# Substitutions in a minibinder against a YjdM C-terminal domain-containing protein

The target is a YjdM C-terminal domain-containing protein from Bdellovibrionota, possibly a single domain of it, and the binder is an 84-residue miniprotein.

Target sequence: MKLKRTPELHAFFTTYISDADPGLDQQTTRDFAATVPPAHLQQLAAQTKLLIADPELPIDELGSEANRWFGDAEEARVWLSQLLEILDQAPASEVLAVKDSNGTLLKEGDSVIVIKDLKVKGGTSDLKRGAMIKKIHLIDDAEAIECRVDGSTLVLKTCFLKKS

Starting binder sequence: SSLKEPILKIMKQIMDLLKEVYPKAKRAGLALEFQRIFAKYYKAVKLFDPNDGKNDPIVLRQLQEVMVEAQANKAEVLRVLAQQ

Co-folded model of the target and the binder:
């Protein structure tokens, strides 16, 4: 499959473009670009350039993934070039900033200290003030982290945590 | 007696129709409506599994709806071109 060299772009087409209104492809690309880190954006742009430059551009496979009709390879390259222009000019999105109760940035794998006694719903015991939680996992929420305590997975609000 | 043969037949008929209409739809300024019809066509094709018939009635129904829309689009395209 020719699109194996462009896995991030393949995922973008099948996940976001294929279900979007064809009249909004540029806007869909702009909105998506604003949600991804700079390294991912660079990958998408590089992969788009690879497809544009391929003399054997697989327009049937591309059309299948994106749910778009291309009458020939030139139409597909024009479409890809329009998306590339957006990808090259999109402002870099910073990674979601997850901050502790003091505004200190939290990263995947950090340790935190609980600053207040916390009731744990469904759990057998509370988390006491001063308890250390190691190896936190960042989730898609700027105000929460995921962790494992006593074999259970818990979601805790960062306003109750301090980076240790 | 399975729905596989009717589905494959209507898929080919729709694709042949879309290939015929597309250059005309561009000249008529109706390429966007064509793209929306094609997107519906391909969503129905993605539901089709040649080895599993569970979705076949849904796939056939969706393809029949796409055929109606494609024929209406062709008629509108030809009407617009006749006015030029």
């Amino acid at each position: 499959m020719k699109l194996k060299r462009t896995p991030e772009l393949h995922a973008f087409f099948t996940t976001y473009i294929s279900d979007a209104d064809p009249g909004l492809d540029q806007q869909t690309t702009r909105d998506f670009a604003a949600t991804v880190p700079p390294a991912h954006l660079q990958q998408l742009a590089a992969q788009t350039k690879l497809l544009i430059a391929d003399p054997e551009l697989p327009i049937d496979e591309l059309g299948s993934e994106a749910n778009r009709w291309f009458g020939d390879a030139e139409e597909a390259r024009v479409w890809l070039s329009q998306l590339l222009e957006i990808l090259d000019q999109a402002p870099a999105s910073e990674v979601l900033a997850v901050k502790d109760s003091n505004g200190t940035l939290l990263k995947e794998g950090d340790s935190v200290i609980v600053i207040k006694d916390l009731k744990v719903k469904g759990g057998t015991s509370d988390l006491k003030r001063g308890a250390m939680i190691k190896k936190i996992h960042l989730i898609d929420d700027a105000e929460a982290i995921e962790c494992r305590v006593d074999g259970s997975t818990l979601v805790l609000k960062t306003c109750f945590l301090k980076k240790s | 007696s399975s729905l596989k043969e009717p589905i494959l037949k209507i898929m080919k008929q729709i694709m042949d129709l879309l290939k015929e209409v597309y250059p005309k739809a561009k000249r008529a300024g109706l390429a966007l409506e064509f793209q929306r019809i094609f997107a519906k066509y391909y969503k129905a094709v993605k539901l089709f599994d040649p080895n599993d018939g569970k979705n076949d009635p849904i796939v056939l129904r969706q393809l029949q709806e796409v055929m109606v829309e494609a024929q209406a689009n062709k008629a509108e395209v030809l009407r617009v071109l006749a006015q030029q």

The site combines helical and loop residues of the target. One part holds Asp19, Asp21, Pro22 and Gly23, and the other holds Ser64, Asn67, Arg68, Trp69, Gly71 and Glu75. In the starting design, binder helices 1 and 2 meet target Trp69 through Met15, Lys19, Tyr22, Phe34, Gln35 and Phe38, while binder Lys26, Arg36 and Lys43 pair with acidic side chains.

All structures and binding effects described here, however plausible, are computed rather than measured. Each variant is built on and compared with the reference, meaning the best design so far.

## 1. Lys26His

Lys26His comes out behind the starting design in the prediction. Binder Lys26, on helix 1, forms a salt bridge with target Glu75. The variant cannot be placed reliably on the target, so its contacts are unknown. Histidine is shorter and mostly uncharged at neutral pH, which probably makes it a poorer partner for the carboxylate. Lys26 stays.

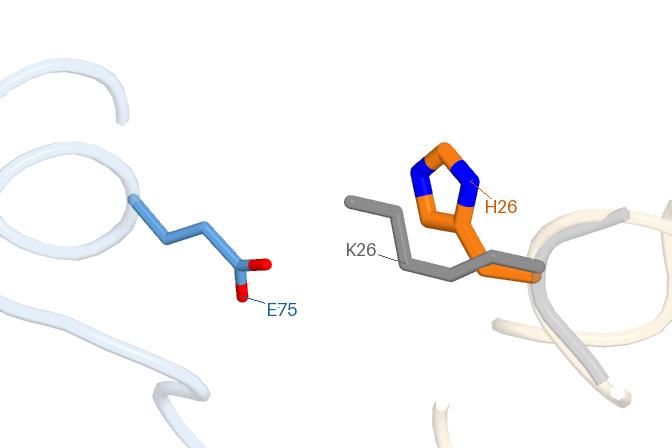
Lys26His beside target Glu75, with the old side chain in gray, the new one in orange and the target in blue. In every panel, a dashed line is a polar contact in that particular model; the text follows the consensus of the predictions, so the two can differ.

## 2. Leu18Phe

With Leu18Phe, the modelled interface improves. Leu18, on binder helix 1, has no consistent contact with the target, whereas phenylalanine reaches target Trp69. The larger aromatic side chain likely completes more of the nonpolar enclosure around the indole ring. This variant becomes the reference.

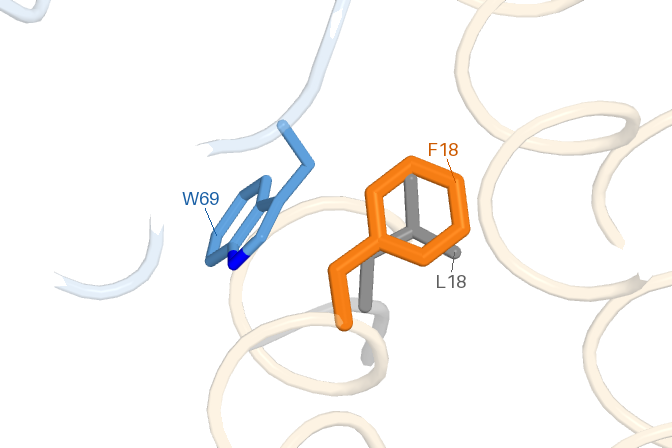
Leu18Phe with target Trp69.

## 3. Arg36Lys

The modelled interface deteriorates with Arg36Lys. On binder helix 2, Arg36 lies against target Pro22 and forms a salt bridge with Asp21. Lysine keeps the proline contact but loses the bridge. Since both residues are positive, the reach and hydrogen-bonding geometry of arginine appear to matter beyond charge alone. Arg36 is retained.

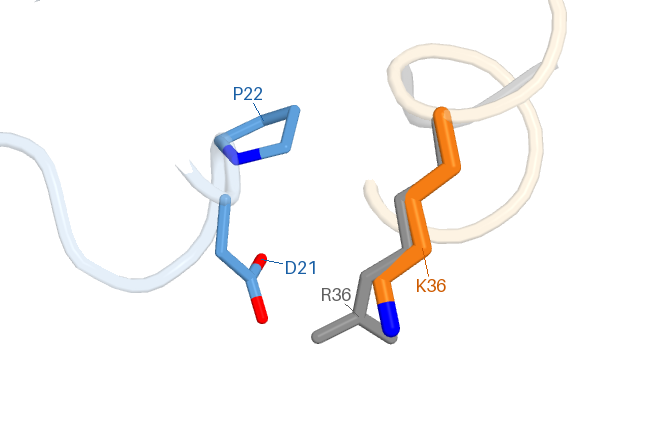
Arg36Lys with target Asp21 and Pro22.

## 4. Gln35Phe

Gln35Phe comes out about level with the reference in the prediction. Either side chain at this helix 2 position touches target Pro22 and Trp69, but phenylalanine cannot make glutamine's hydrogen bond to the Trp69 backbone. Binder Lys19 also loses contact with Trp69. Added nonpolar surface may offset these losses, but the substitution is not adopted.

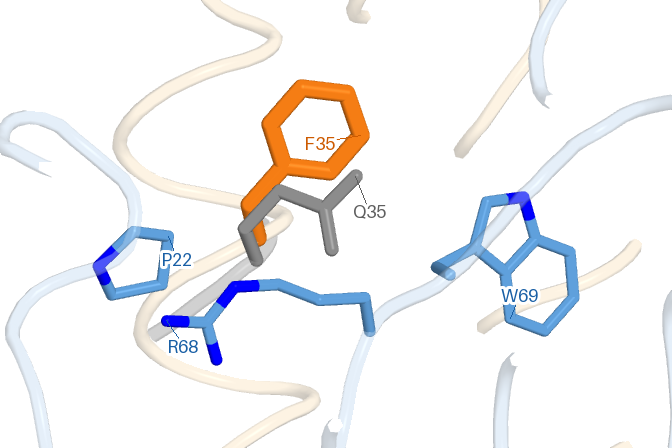
Gln35Phe among target Pro22, Arg68 and Trp69.

## 5. Lys19Tyr/Phe38Leu

Lys19Tyr/Phe38Leu falls far behind in the prediction and is dropped. In the reference, binder Lys19 rests against target Trp69, and binder Phe38 spans the loop residues Asn67, Arg68 and Trp69. No dependable bound arrangement emerges for the variant. Leucine may cover the loop less fully, or tyrosine may crowd the tryptophan, but the effects cannot be separated.

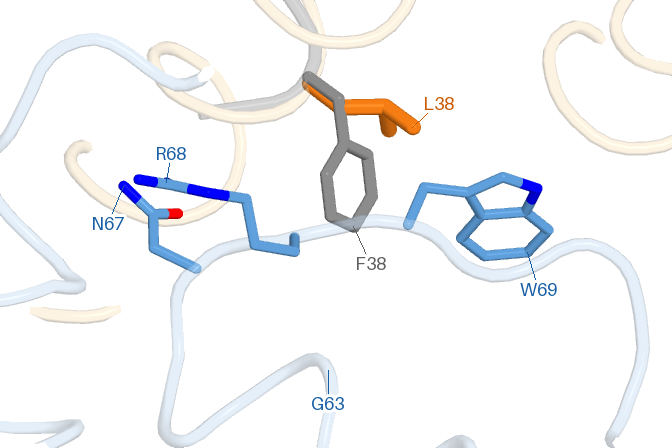
Phe38Leu with target Gly63, Asn67, Arg68 and Trp69.

## 6. Leu32Phe/Phe38Gln

Under Leu32Phe/Phe38Gln, the modelled interface deteriorates sharply. Both positions lie on binder helix 2, where Leu32 covers target Pro22 and Gly23 and Phe38 covers Asn67 through Trp69. The variant's position on the target is uncertain. Extra bulk at 32, a polar amide replacing the ring at 38, or both could be responsible. Neither is kept.

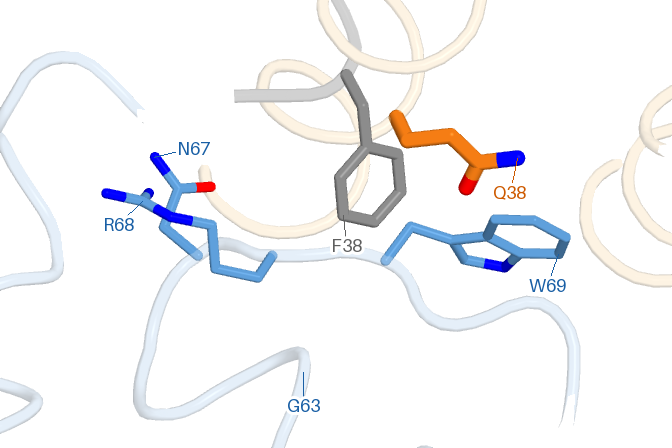
Phe38Gln with target Gly63, Asn67, Arg68 and Trp69.

## 7. Leu32Phe/Lys46Arg

Leu32Phe/Lys46Arg comes out far behind in the prediction, leaving the reference unchanged. Before substitution, binder Leu32 meets target Pro22 and Gly23, and binder Lys46, further along helix 2, hydrogen-bonds to target Asn67 and the Ser64 backbone. The variant gives no trustworthy complex to inspect. Leu32Phe is suspect because it also occurs in variant 6, but it is not tested alone, and arginine's broad guanidinium group may fit poorly where the lysine amine sits.

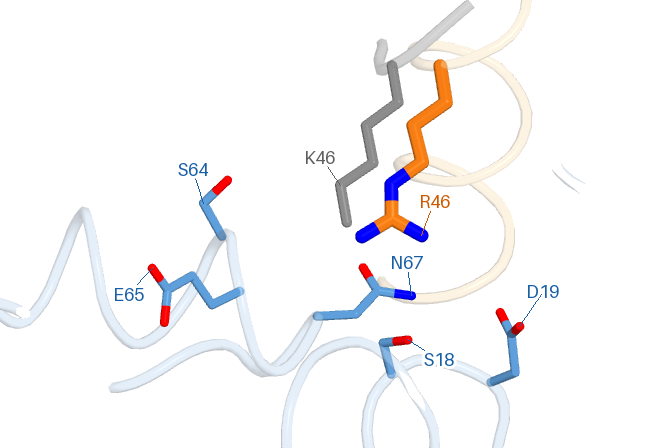
Lys46Arg with target Ser18, Asp19, Ser64, Glu65 and Asn67.

## 8. Lys19Phe

Lys19Phe puts the design behind the reference in the prediction. At this helix 1 position, both lysine and phenylalanine contact target Trp69, so the contacts do not explain the difference. An aromatic neighbour for the tryptophan is evidently no automatic gain, and Lys19 stays.

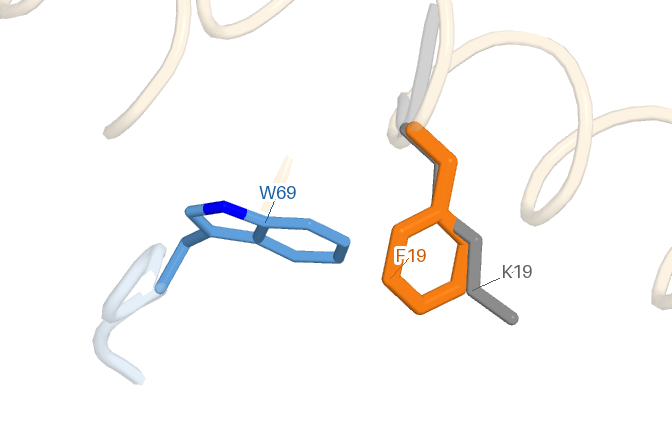
Lys19Phe beside target Trp69.

## 9. Met11Arg/Val21Gln

Met11Arg/Val21Gln comes out ahead in the prediction. Neither position on binder helix 1 makes a persistent target contact before or after substitution, so the gain has no direct explanation at the interface. More polar side chains might suit the binder's surface, and glutamine generally favors a helix more than valine does. Neither substitution can be credited alone, and both enter the reference.

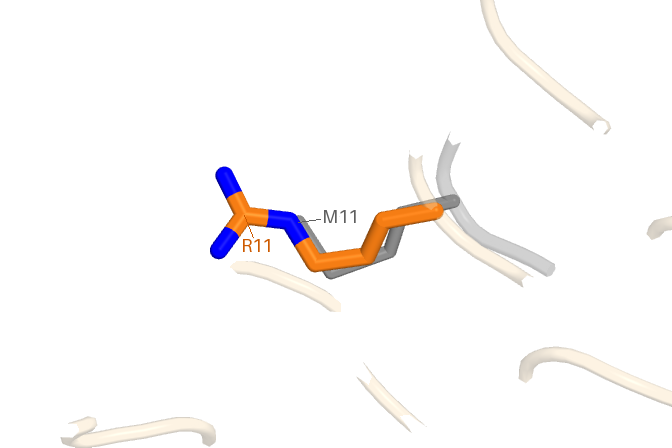
Met11Arg, with no target residue close enough to be drawn.

## 10. Tyr42Ser

The modelled interface improves greatly with Tyr42Ser. Tyr42, on binder helix 2, lies across target Gly63, Ser64 and Asn67 in the reference. Serine gives up the Gly63 and Ser64 contacts, stays against Asn67 and gains a hydrogen bond to it. A small polar side chain plausibly lets the helix settle more comfortably here than a bulky ring does. Ser42 is carried forward.

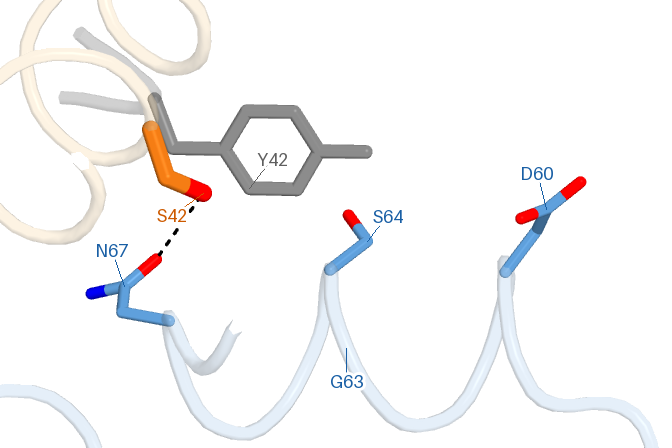
Tyr42Ser with target Asp60, Gly63, Ser64 and Asn67.

## 11. Glu33Asp

Glu33Asp leaves the prediction essentially unchanged. Although position 33 is on binder helix 2 among interface residues, neither acid engages the target steadily. Shortening the side chain while preserving its charge therefore seems to matter little, and the reference keeps Glu33.

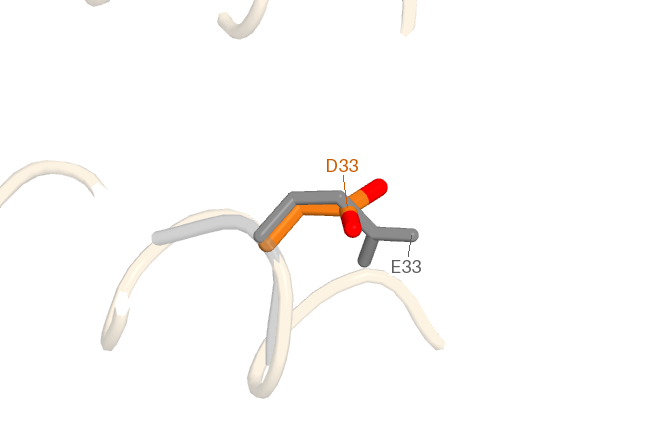
Glu33Asp, with no target residue near enough to show.

## 12. Ser2Asn

With Ser2Asn, the design roughly matches the reference in the prediction. The position lies in a loop at the binder's N-terminus, and neither polar residue holds a contact with the target, which fits the neutral result. The substitution is not carried forward.

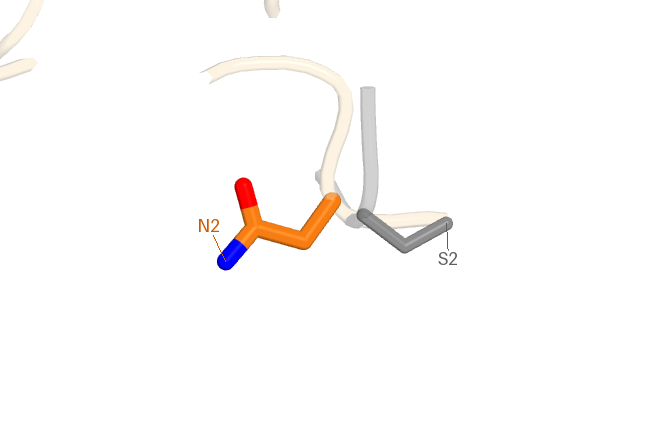
Ser2Asn, with no target residue within drawing range.

## 13. Lys19Phe

Lys19Phe, now made on the reference containing Arg11, Gln21 and Ser42, comes out about even in the prediction. The old and new binder residues again both touch target Trp69. The contrast with variant 8 suggests that the effect depends on the rest of the binder, though neither background shows a benefit. Lys19 remains.

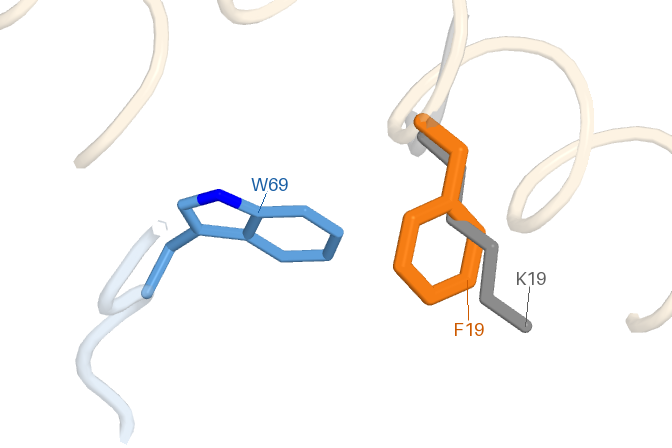
Lys19Phe with target Trp69.

## 14. Ser42His

With Ser42His, the modelled interface deteriorates severely. Histidine still hydrogen-bonds to target Asn67, but it rests against Ser64 where serine rests against Asn67. Nearby, the backbone of binder Ala39 gains a hydrogen bond to Asn67, while binder Lys46 loses its own.

A hydrogen bond from position 42 is thus not sufficient. Both tyrosine and histidine trail serine by a wide margin, which suggests that small size is important here. Ser42 is kept.

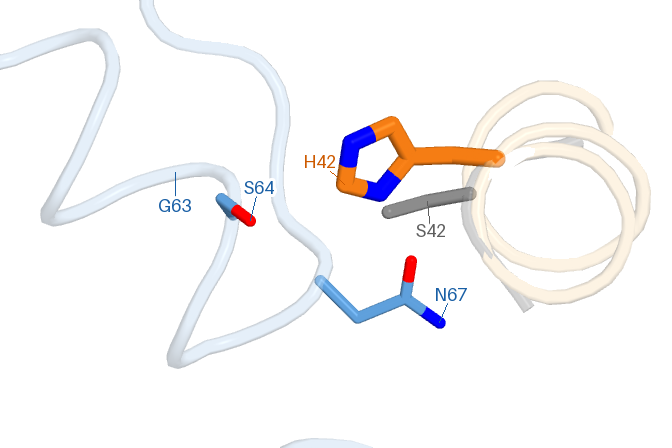
Ser42His with target Gly63, Ser64 and Asn67.

## 15. Phe38Asp

Phe38Asp ends up far behind in the prediction and is not adopted. Where binder Phe38 covers target Asn67, Arg68 and Trp69, aspartate touches only Trp69 and forms no salt bridge with Arg68. Binder Ser42 also stops lying against Asn67, and binder Lys46 loses its hydrogen bond to that residue. The ring probably both covers the loop and supports the neighbouring polar contacts, whereas a short carboxylate is costly to bury.

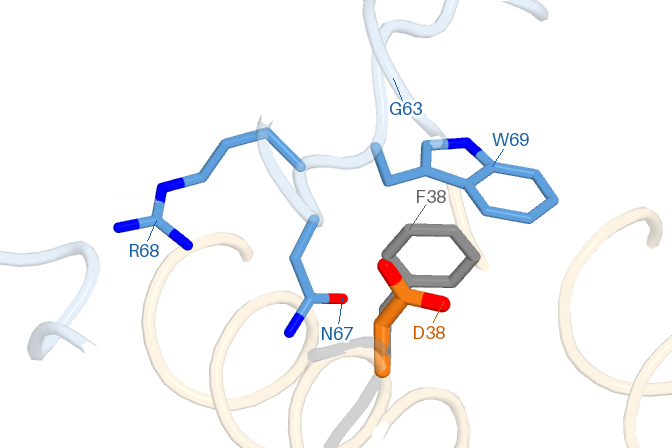
Phe38Asp with target Gly63, Asn67, Arg68 and Trp69.

## The final design

The best design overall is variant 10, which carries Met11Arg/Leu18Phe/Val21Gln/Tyr42Ser. It comes out far ahead of the starting design in the prediction, and its interface is modelled with confidence.

Final binder sequence: SSLKEPILKIRKQIMDLFKEQYPKAKRAGLALEFQRIFAKYSKAVKLFDPNDGKNDPIVLRQLQEVMVEAQANKAEVLRVLAQQ

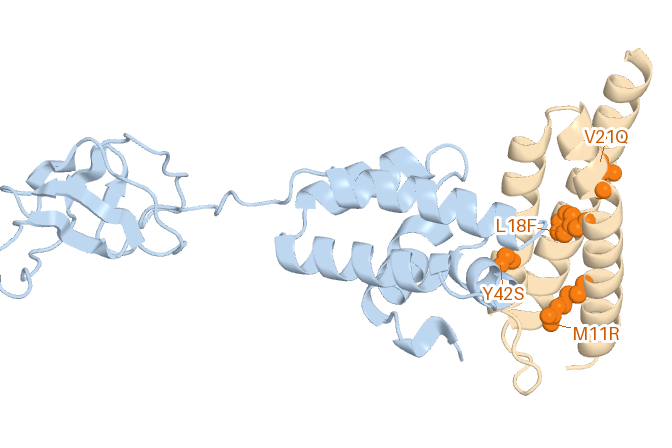
The whole final complex, with the target in pale blue, the binder in pale orange and the side chains that differ from the start as orange spheres.

## What this target wants from a binder

The predictions favor a largely nonpolar enclosure for target Trp69, built from binder Met15, Phe18, Tyr22, Phe34 and Phe38, with Lys19 and Gln35 alongside. Phenylalanine is preferred to leucine at 18, and every variant that replaces Phe38 falls far behind, although only aspartate is tested alone. Phenylalanine at 19 or 35 brings no predicted gain.

Around this core, the predictions favor long, positive binder side chains facing the target's acids: Lys26 for Glu75 and Arg36 for Asp21. Target Asn67 is best served by a small hydrogen-bonding residue, binder Ser42, accompanied by Lys46. Binder Leu32 covers target Pro22 and Gly23. Away from the interface, the polar binder pair Arg11 and Gln21 is favored jointly.

The binder changes to avoid, according to the predictions, are a bulky ring at 42, an acid at 38, histidine at 26 and lysine at 36. Lys19Tyr, Leu32Phe and Lys46Arg also warrant caution, though the evidence against them comes only from combined substitutions.